# A nanobody against a STAS domain-containing protein

The target is a STAS domain-containing protein. Its binding site combines an N-terminal strand, the loop leading into it and a neighbouring helix.

Target sequence: MEIPTIRMRLLAEAPSRLWMAAGGTLGVTTQRQLRQWLHDHAEDGYRKFFLDLRELRCADGALAGELCALFPRIADARFHLIGAPDRIRDCVIGDERFTLHTAPDTAWWQWAHGS

Starting nanobody: QVQLQESGGGLVQAGGSLTLSCAVSGLTISTVATGWFRQAPGKEREFVAAITKNGRFKYYTDSVKGRFTISRDNAKNTVFLQMNSLKPEDTAVYYCAADKDPDVEIWLGVSDDLYWGQGTQVTVSS

A model of the two together, with the target as the first chain:
Amino acid sequence: MEIPTIRMRLLAEAPSRLWMAAGGTLGVTTQRQLRQWLHDHAEDGYRKFFLDLRELRCADGALAGELCALFPRIADARFHLIGAPDRIRDCVIGDERFTLHTAPDTAWWQWAHGS
Amino acid sequence: QVQLQESGGGLVQAGGSLTLSCAVSGLTISTVATGWFRQAPGKEREFVAAITKNGRFKYYTDSVKGRFTISRDNAKNTVFLQMNSLKPEDTAVYYCAADKDPDVEIWLGVSDDLYWGQGTQVTVSS
Repeated sequence: MEIPTIRMRLLAEAPSRLWMAAGGTLGVTTQRQLRQWLHDHAEDGYRKFFLDLRELRCADGALAGELCALFPRIADARFHLIGAPDRIRDCVIGDERFTLHTAPDTAWWQWAHGS
Repeated sequence: QVQLQESGGGLVQAGGSLTLSCAVSGLTISTVATGWFRQAPGKEREFVAAITKNGRFKYYTDSVKGRFTISRDNAKNTVFLQMNSLKPEDTAVYYCAADKDPDVEIWLGVSDDLYWGQGTQVTVSS
């Protein structure tokens, strides 16, 4: 039986922005914990989230409604998702707070030069 | 060799408090994520609390949030778990853990890639 876990690596941090690589498996418990992690950082003043999700999987037990609620609903928050799983990508299509990247190079350019 | 030594467990009445300590040798705790897990008889080991390697953020399982506090003393290379308002459901062997990979900032949920302590028994009587 696969035990859901997520390991997160903080690769860059600056005032109000961070770059985090997440790997592992989203299940019921880890969905809530990842949501709490994102909420805590938004409450701490982070507004630009660069999330490398290329090694992240959604377990069969992951709930669609919880995946779509994963990200804080803060109007000025911006999320750059690299390699998001299809189930997460489907939740954020059309939401202007999100930018989807297939590779990290374009996201790093946005980190360095974007606002 | 990395060694984690838990202490501070024991028998306590419901509503009581305990402080668990985890002395770490062979590893500087400020360079890795650290945390606490617990295992009740007949159940799988479950995540209790974790602290990021920079110490700024702390995460807890829902059933202990507001009652337990993870902390550490980098000078003593020791991780703590303050347990307040203990309930019989908190009865378990408590394990200290440290990530083997210094690039990992935090884990959420159970991880297989950790150094583990031997465990300390906490028993909460009604």

Residues are numbered sequentially along each chain, not by an antibody scheme. Every structure and every effect on binding described here comes from computation rather than experiment.

The nanobody's CDR3 runs along the target strand around Arg7, Met8 and Arg9, while CDR2 faces the helix around Trp37, His41 and Asp44. Each mutant is compared with the parent, the best design so far, and replaces it only if it does better.

## CDR2 and the helix

When T52N is modeled, the complex is destabilized. The binder's Thr52 has no steady contact with the target and the mutant has no reliable pose, so contacts do not explain the loss.

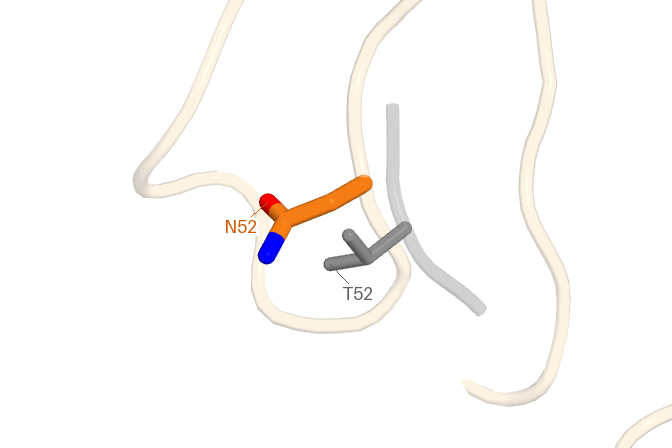
T52N, with no target residue close enough to draw; close-ups show old side chains in gray, new ones in orange and target residues in blue. Throughout, dashed lines are the polar contacts of just the one model drawn; a bond that most other predictions lack is treated as absent in the text.

When Y59K+S111I is introduced into the parent, predicted binding is greatly weakened. The binder's Tyr59 rests against target Trp37, while Ser111 only grazes Thr5 and Arg7. The mutant cannot be placed with confidence. Losing the aromatic contact is a plausible cause, though either mutation could be responsible.

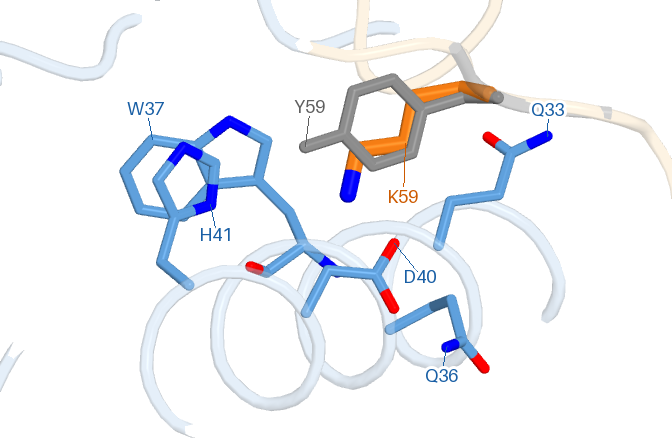
Y59K, laid onto the parent's pose, with target Gln33, Gln36, Trp37, Asp40 and His41.

## The middle of CDR3 and the helix face

Following I106Y, the nanobody is expected to bind more weakly. Its Ile106 packs against target Met8 and shares a backbone hydrogen bond with it. The new pose is uncertain, but a rigid ring may be too bulky here.

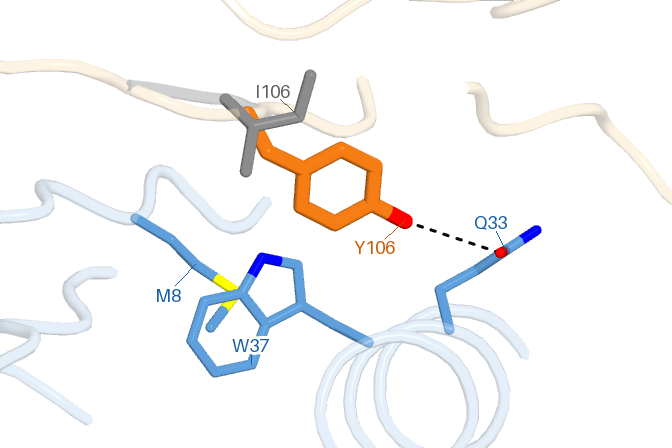
I106Y with target Met8, Gln33 and Trp37.

F57N+I106K is predicted to reduce affinity sharply. The binder's Phe57 lies against target His41 and Asp44, and Ile106 against Met8. No dependable pose emerges, but replacing both nonpolar side chains with polar ones probably costs packing, and lysine would put a charge beside Met8.

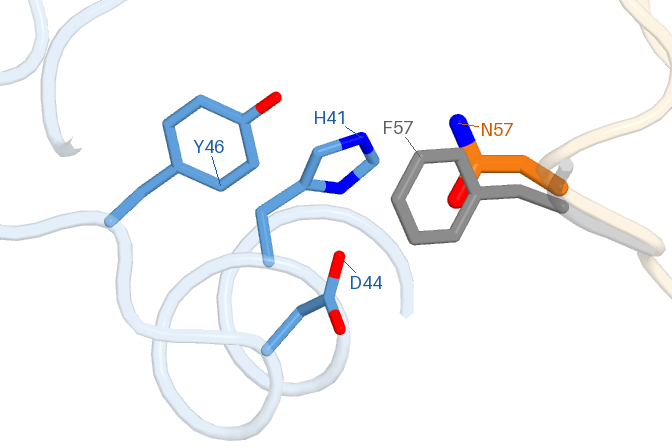
F57N, laid onto the parent's pose, with target His41, Asp44 and Tyr46.

Relative to the parent, F57Y+Y59D weakens the computed association. Binder position 57 keeps a ring, but position 59 trades its ring on target Trp37 for a carboxylate near Asp40. Repulsion is conceivable, though the mutant's placement is unresolved.

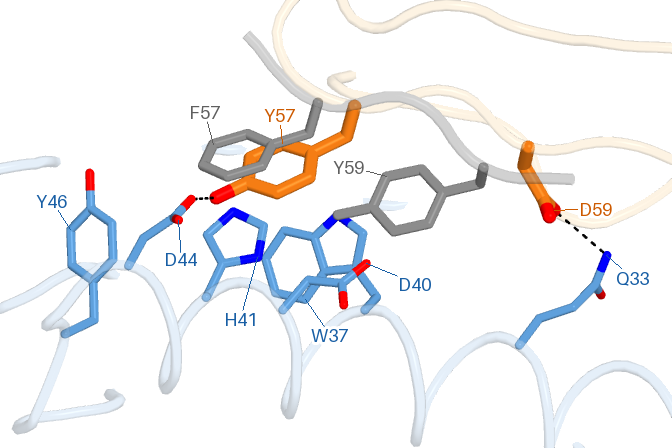
F57Y+Y59D with target Gln33, Trp37, Asp40, His41, Asp44 and Tyr46.

Modeling G109N gives a less stable complex. The binder's Gly109 brushes target Pro4, Thr5, Thr30 and Gln33. Without a trustworthy pose, we can only infer that a side chain crowds this spot or restricts a backbone shape that glycine allows.

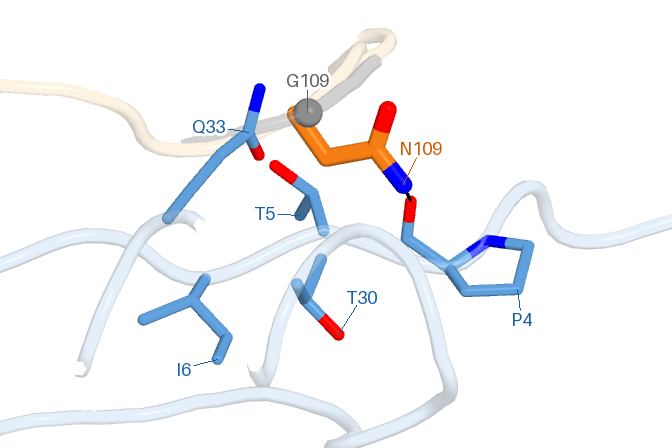
G109N with target Pro4, Thr5, Ile6, Thr30 and Gln33.

Introducing F57L+Y59R weakens predicted binding and leaves the pose in doubt. Leucine stays hydrophobic and arginine can stack on tryptophan, yet together they apparently cannot replace the binder's rings against target Trp37, His41 and Asp44.

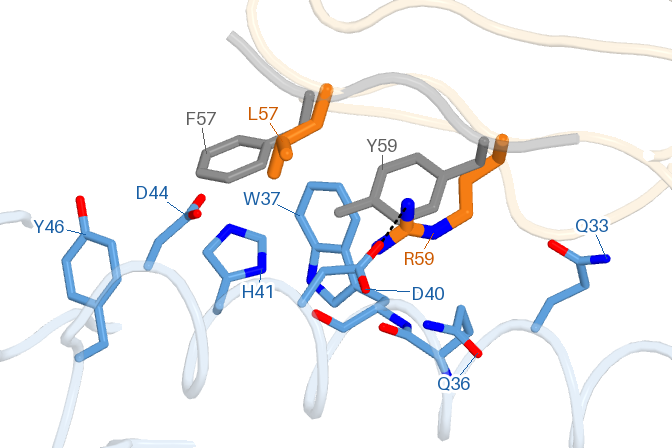
F57L+Y59R with target Gln33, Gln36, Trp37, Asp40, His41, Asp44 and Tyr46.

## CDR3 along the strand

Following D103S+D113N, the binder is expected to hold the target more weakly. Its Asp103 lies against target Arg9, and Asp113 forms a salt bridge with Arg7. The mutant has no settled pose, but neutral asparagine cannot keep that bridge, which may explain the loss.

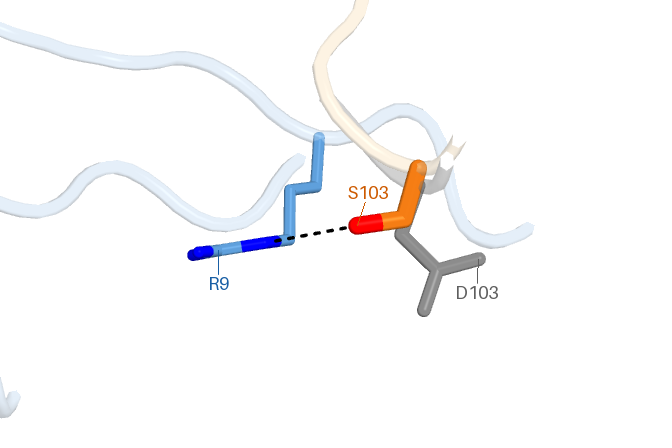
D103S with target Arg9.

V104L+W107L is an affinity-reducing change in the model. The binder's Val104 packs against target Arg7 and Arg9, and Trp107 against Arg7. Valine suits an extended backbone, and tryptophan offers arginine a broad face. Leucine may do both jobs less well, although the new contacts cannot be read reliably.

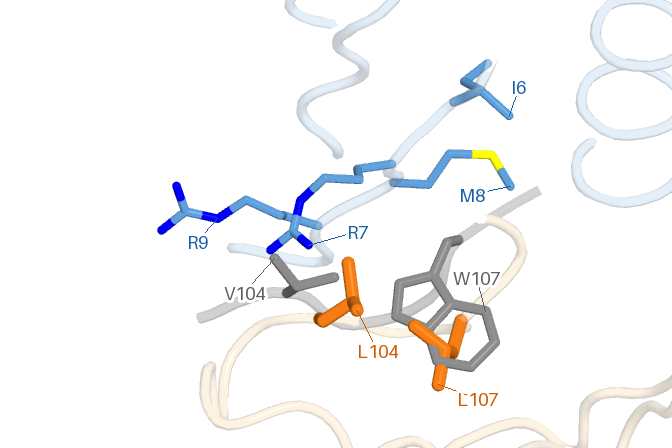
V104L+W107L with target Ile6, Arg7, Met8 and Arg9.

Relative to the parent, I106M+L108Y leaves the predicted association about the same. The binder's Met106 keeps both contacts with target Met8 and also reaches Trp37. Leu108 packs against target Met8, Gln33 and Leu34, whereas Tyr108 meets Thr29, Thr30 and Gln33, retaining the backbone bond to Ile6 but losing the one to Thr5.

Elsewhere, binder Tyr60 gains a backbone hydrogen bond to target Gln33, Asp101 pairs with Arg9, Asp103 shifts from Arg9 to Leu11, and Val110 lets go of Ile3 and Thr5. Gains and losses seem to cancel, and the parent stays.

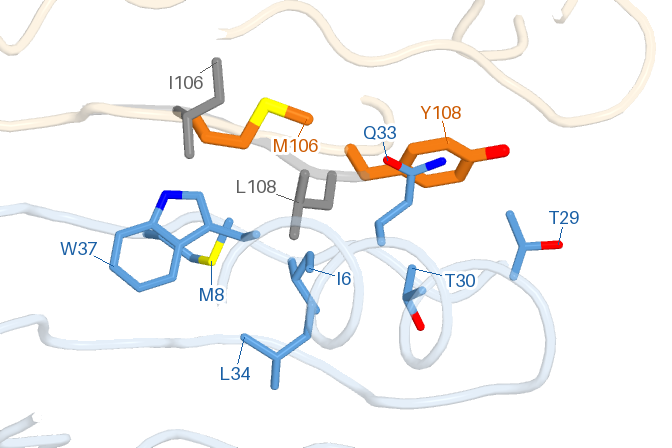
I106M+L108Y with target Ile6, Met8, Thr29, Thr30, Gln33, Leu34 and Trp37.

When R56H+V104E is modeled, the complex loses stability and has no clear pose. The binder's Arg56 forms salt bridges with target Glu13 and Asp44 and a hydrogen bond with Tyr46, which the shorter, mostly neutral histidine is unlikely to preserve. Glutamate at 104 might look suited to target Arg7 and Arg9, but any benefit is not enough.

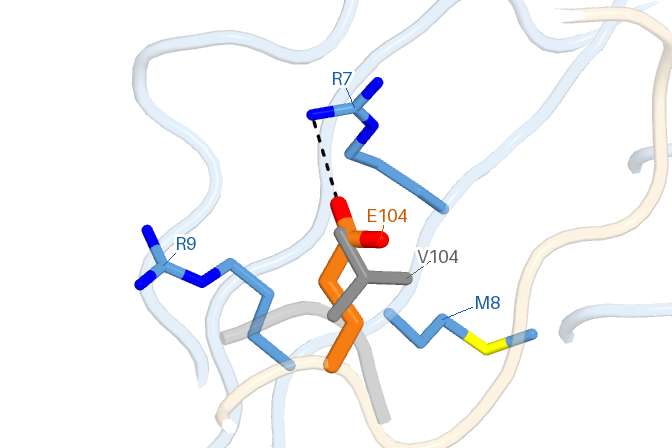
V104E with target Arg7, Met8 and Arg9.

## Where the strand meets the helix

With Y59N+G109E in the parent, predicted binding is weakened. The binder gives up its ring on target Trp37 and adds a charged side chain near Pro4 and Thr5. Either could hurt, and the uncertain pose cannot separate them.

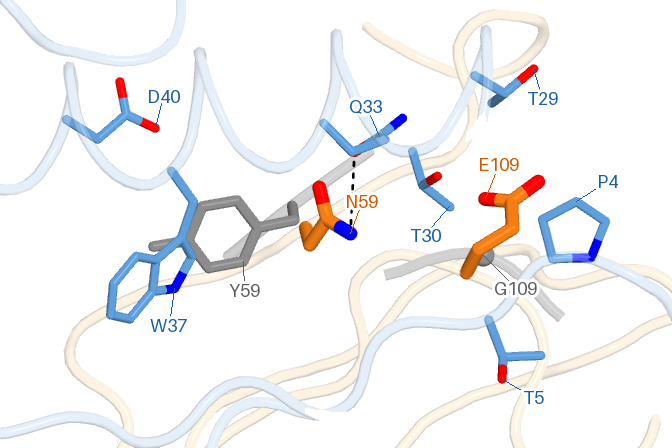
Y59N+G109E with target Pro4, Thr5, Thr29, Thr30, Gln33, Trp37 and Asp40.

Following L108F, the nanobody is predicted to bind more strongly. Like leucine, its Phe108 makes a backbone bond with target Ile6 and touches Met8, Gln33 and Leu34. It loses the bond to Thr5 but now packs against Ile6 as well, suggesting that the ring fills the space between strand and helix better.

Binder Asp101 also gains a salt bridge to target Arg9 and Asp103 reaches Leu11, while Val110 loses its hold on Ile3 and Thr5. This mutant becomes the parent.

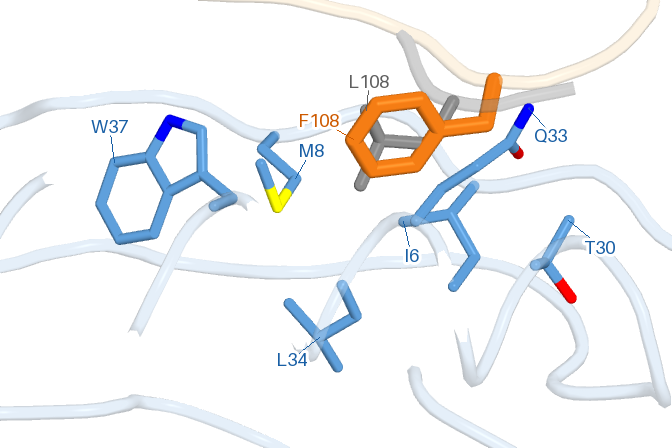
L108F with target Ile6, Met8, Thr30, Gln33, Leu34 and Trp37.

## Side chains on the helix and on Arg7

F57I+Y59A causes a large drop in predicted affinity. In this parent, binder Phe57 covers target Asp40, His41 and Asp44, while Tyr59 lies on Gln36 and Trp37 and hydrogen-bonds to Asp40. The mutant has no convincing pose, and its smaller side chains presumably leave much of the helix uncovered.

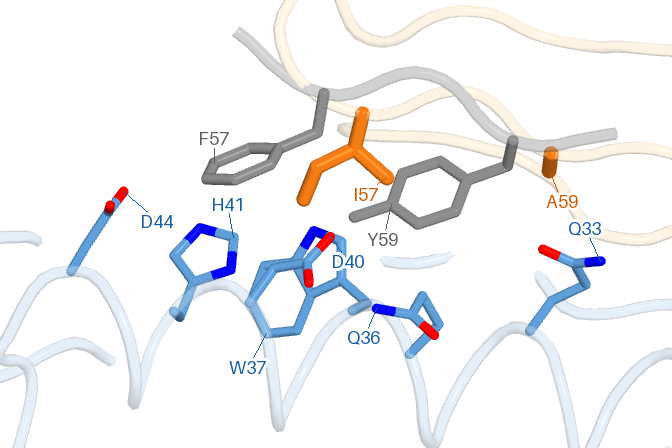
F57I+Y59A with target Gln33, Gln36, Trp37, Asp40, His41 and Asp44.

Relative to the parent, D113W greatly weakens the computed association. It removes the binder's salt bridge to target Arg7, and the complex no longer takes a well-defined pose. Both Asp113 mutants suggest that charge matters here, though tryptophan's bulk may add to the damage.

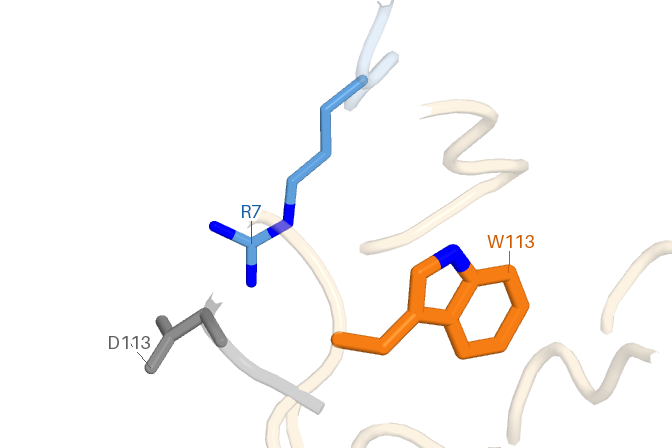
D113W, laid onto the parent's pose, with target Arg7.

## The two ends of the CDR3 contact

When D103Q+E105D is modeled, the complex is stabilized. In this parent, binder Asp103 has a backbone bond to target Leu10 and touches Leu11; the longer Gln103 keeps both and adds packing against Arg9. Asp105 keeps glutamate's backbone bond to target Met8 but no longer touches Leu10, and binder Asp101 loses its bridge to Arg9.

The extra packing may help, but neither mutation is tested alone. Both carry forward into the parent.

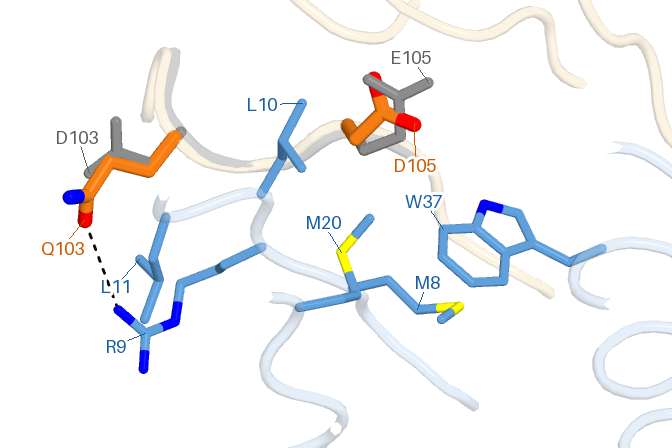
D103Q+E105D with target Met8, Arg9, Leu10, Leu11, Met20 and Trp37.

When T52N+V110P is introduced into the parent, predicted binding improves. The binder's Val110 only skims target Thr5, whereas Pro110 packs against Ile3 and makes a backbone hydrogen bond to Thr5. Binder Phe108 and Gly109 also gain backbone bonds to Thr5, although Phe108 leaves Leu34 and Gln103 leaves Leu11.

Proline may hold the loop in a shape that fits the target's N-terminus. Asn52 still makes no steady contact, and T52N alone does worse in the starting design, so V110P is the likelier contributor, though it is never isolated. Both are kept.

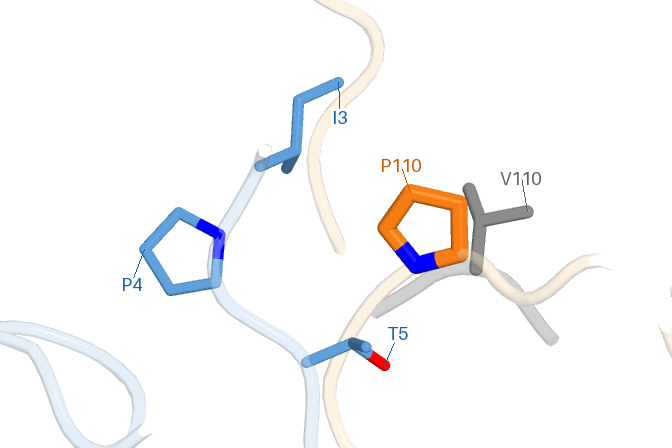
V110P with target Ile3, Pro4 and Thr5.

## The whole interface

The best design carries T52N+D103Q+E105D+L108F+V110P. It is predicted to bind far better than the starting nanobody, with moderate confidence in the modeled interface.

Final sequence: QVQLQESGGGLVQAGGSLTLSCAVSGLTISTVATGWFRQAPGKEREFVAAINKNGRFKYYTDSVKGRFTISRDNAKNTVFLQMNSLKPEDTAVYYCAADKDPQVDIWFGPSDDLYWGQGTQVTVSS

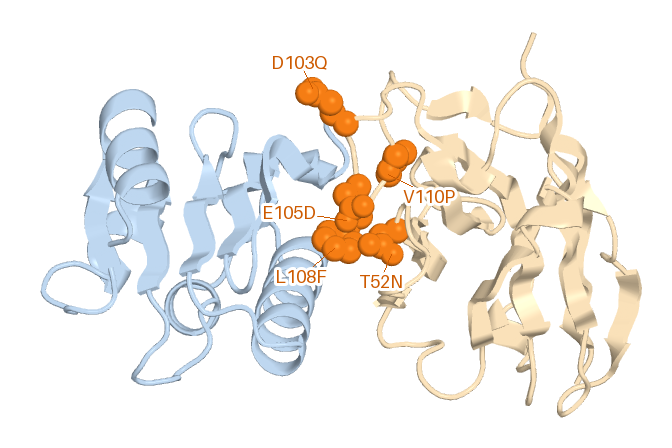
The final complex, with the target in pale blue, the binder in pale orange and side chains that differ from the start as orange spheres.

The predictions favor a CDR3 whose backbone pairs with the target strand, with binder positions 103, 105, 106 and 108 bonding to Leu10, Met8 and Ile6. They favor phenylalanine at 108 between strand and helix, a nonpolar, nonaromatic residue at 106, and Gly109 followed by Pro110 beside target Ile3 and Thr5. Target Arg7 pairs with binder Asp99 and Asp113, with Val104 and Trp107 packed alongside. Position 103 needs no charge, since glutamine serves against target Arg9.

On the helix, the models favor keeping binder Phe57 against target His41, Tyr59 against Trp37 and Arg56 paired with Asp44, although these positions are only ever mutated in pairs. The changes to avoid, by these predictions, are stripping those CDR2 rings, removing the charge at 56 or 113, placing tyrosine or lysine at 106, and putting asparagine or glutamate in place of Gly109.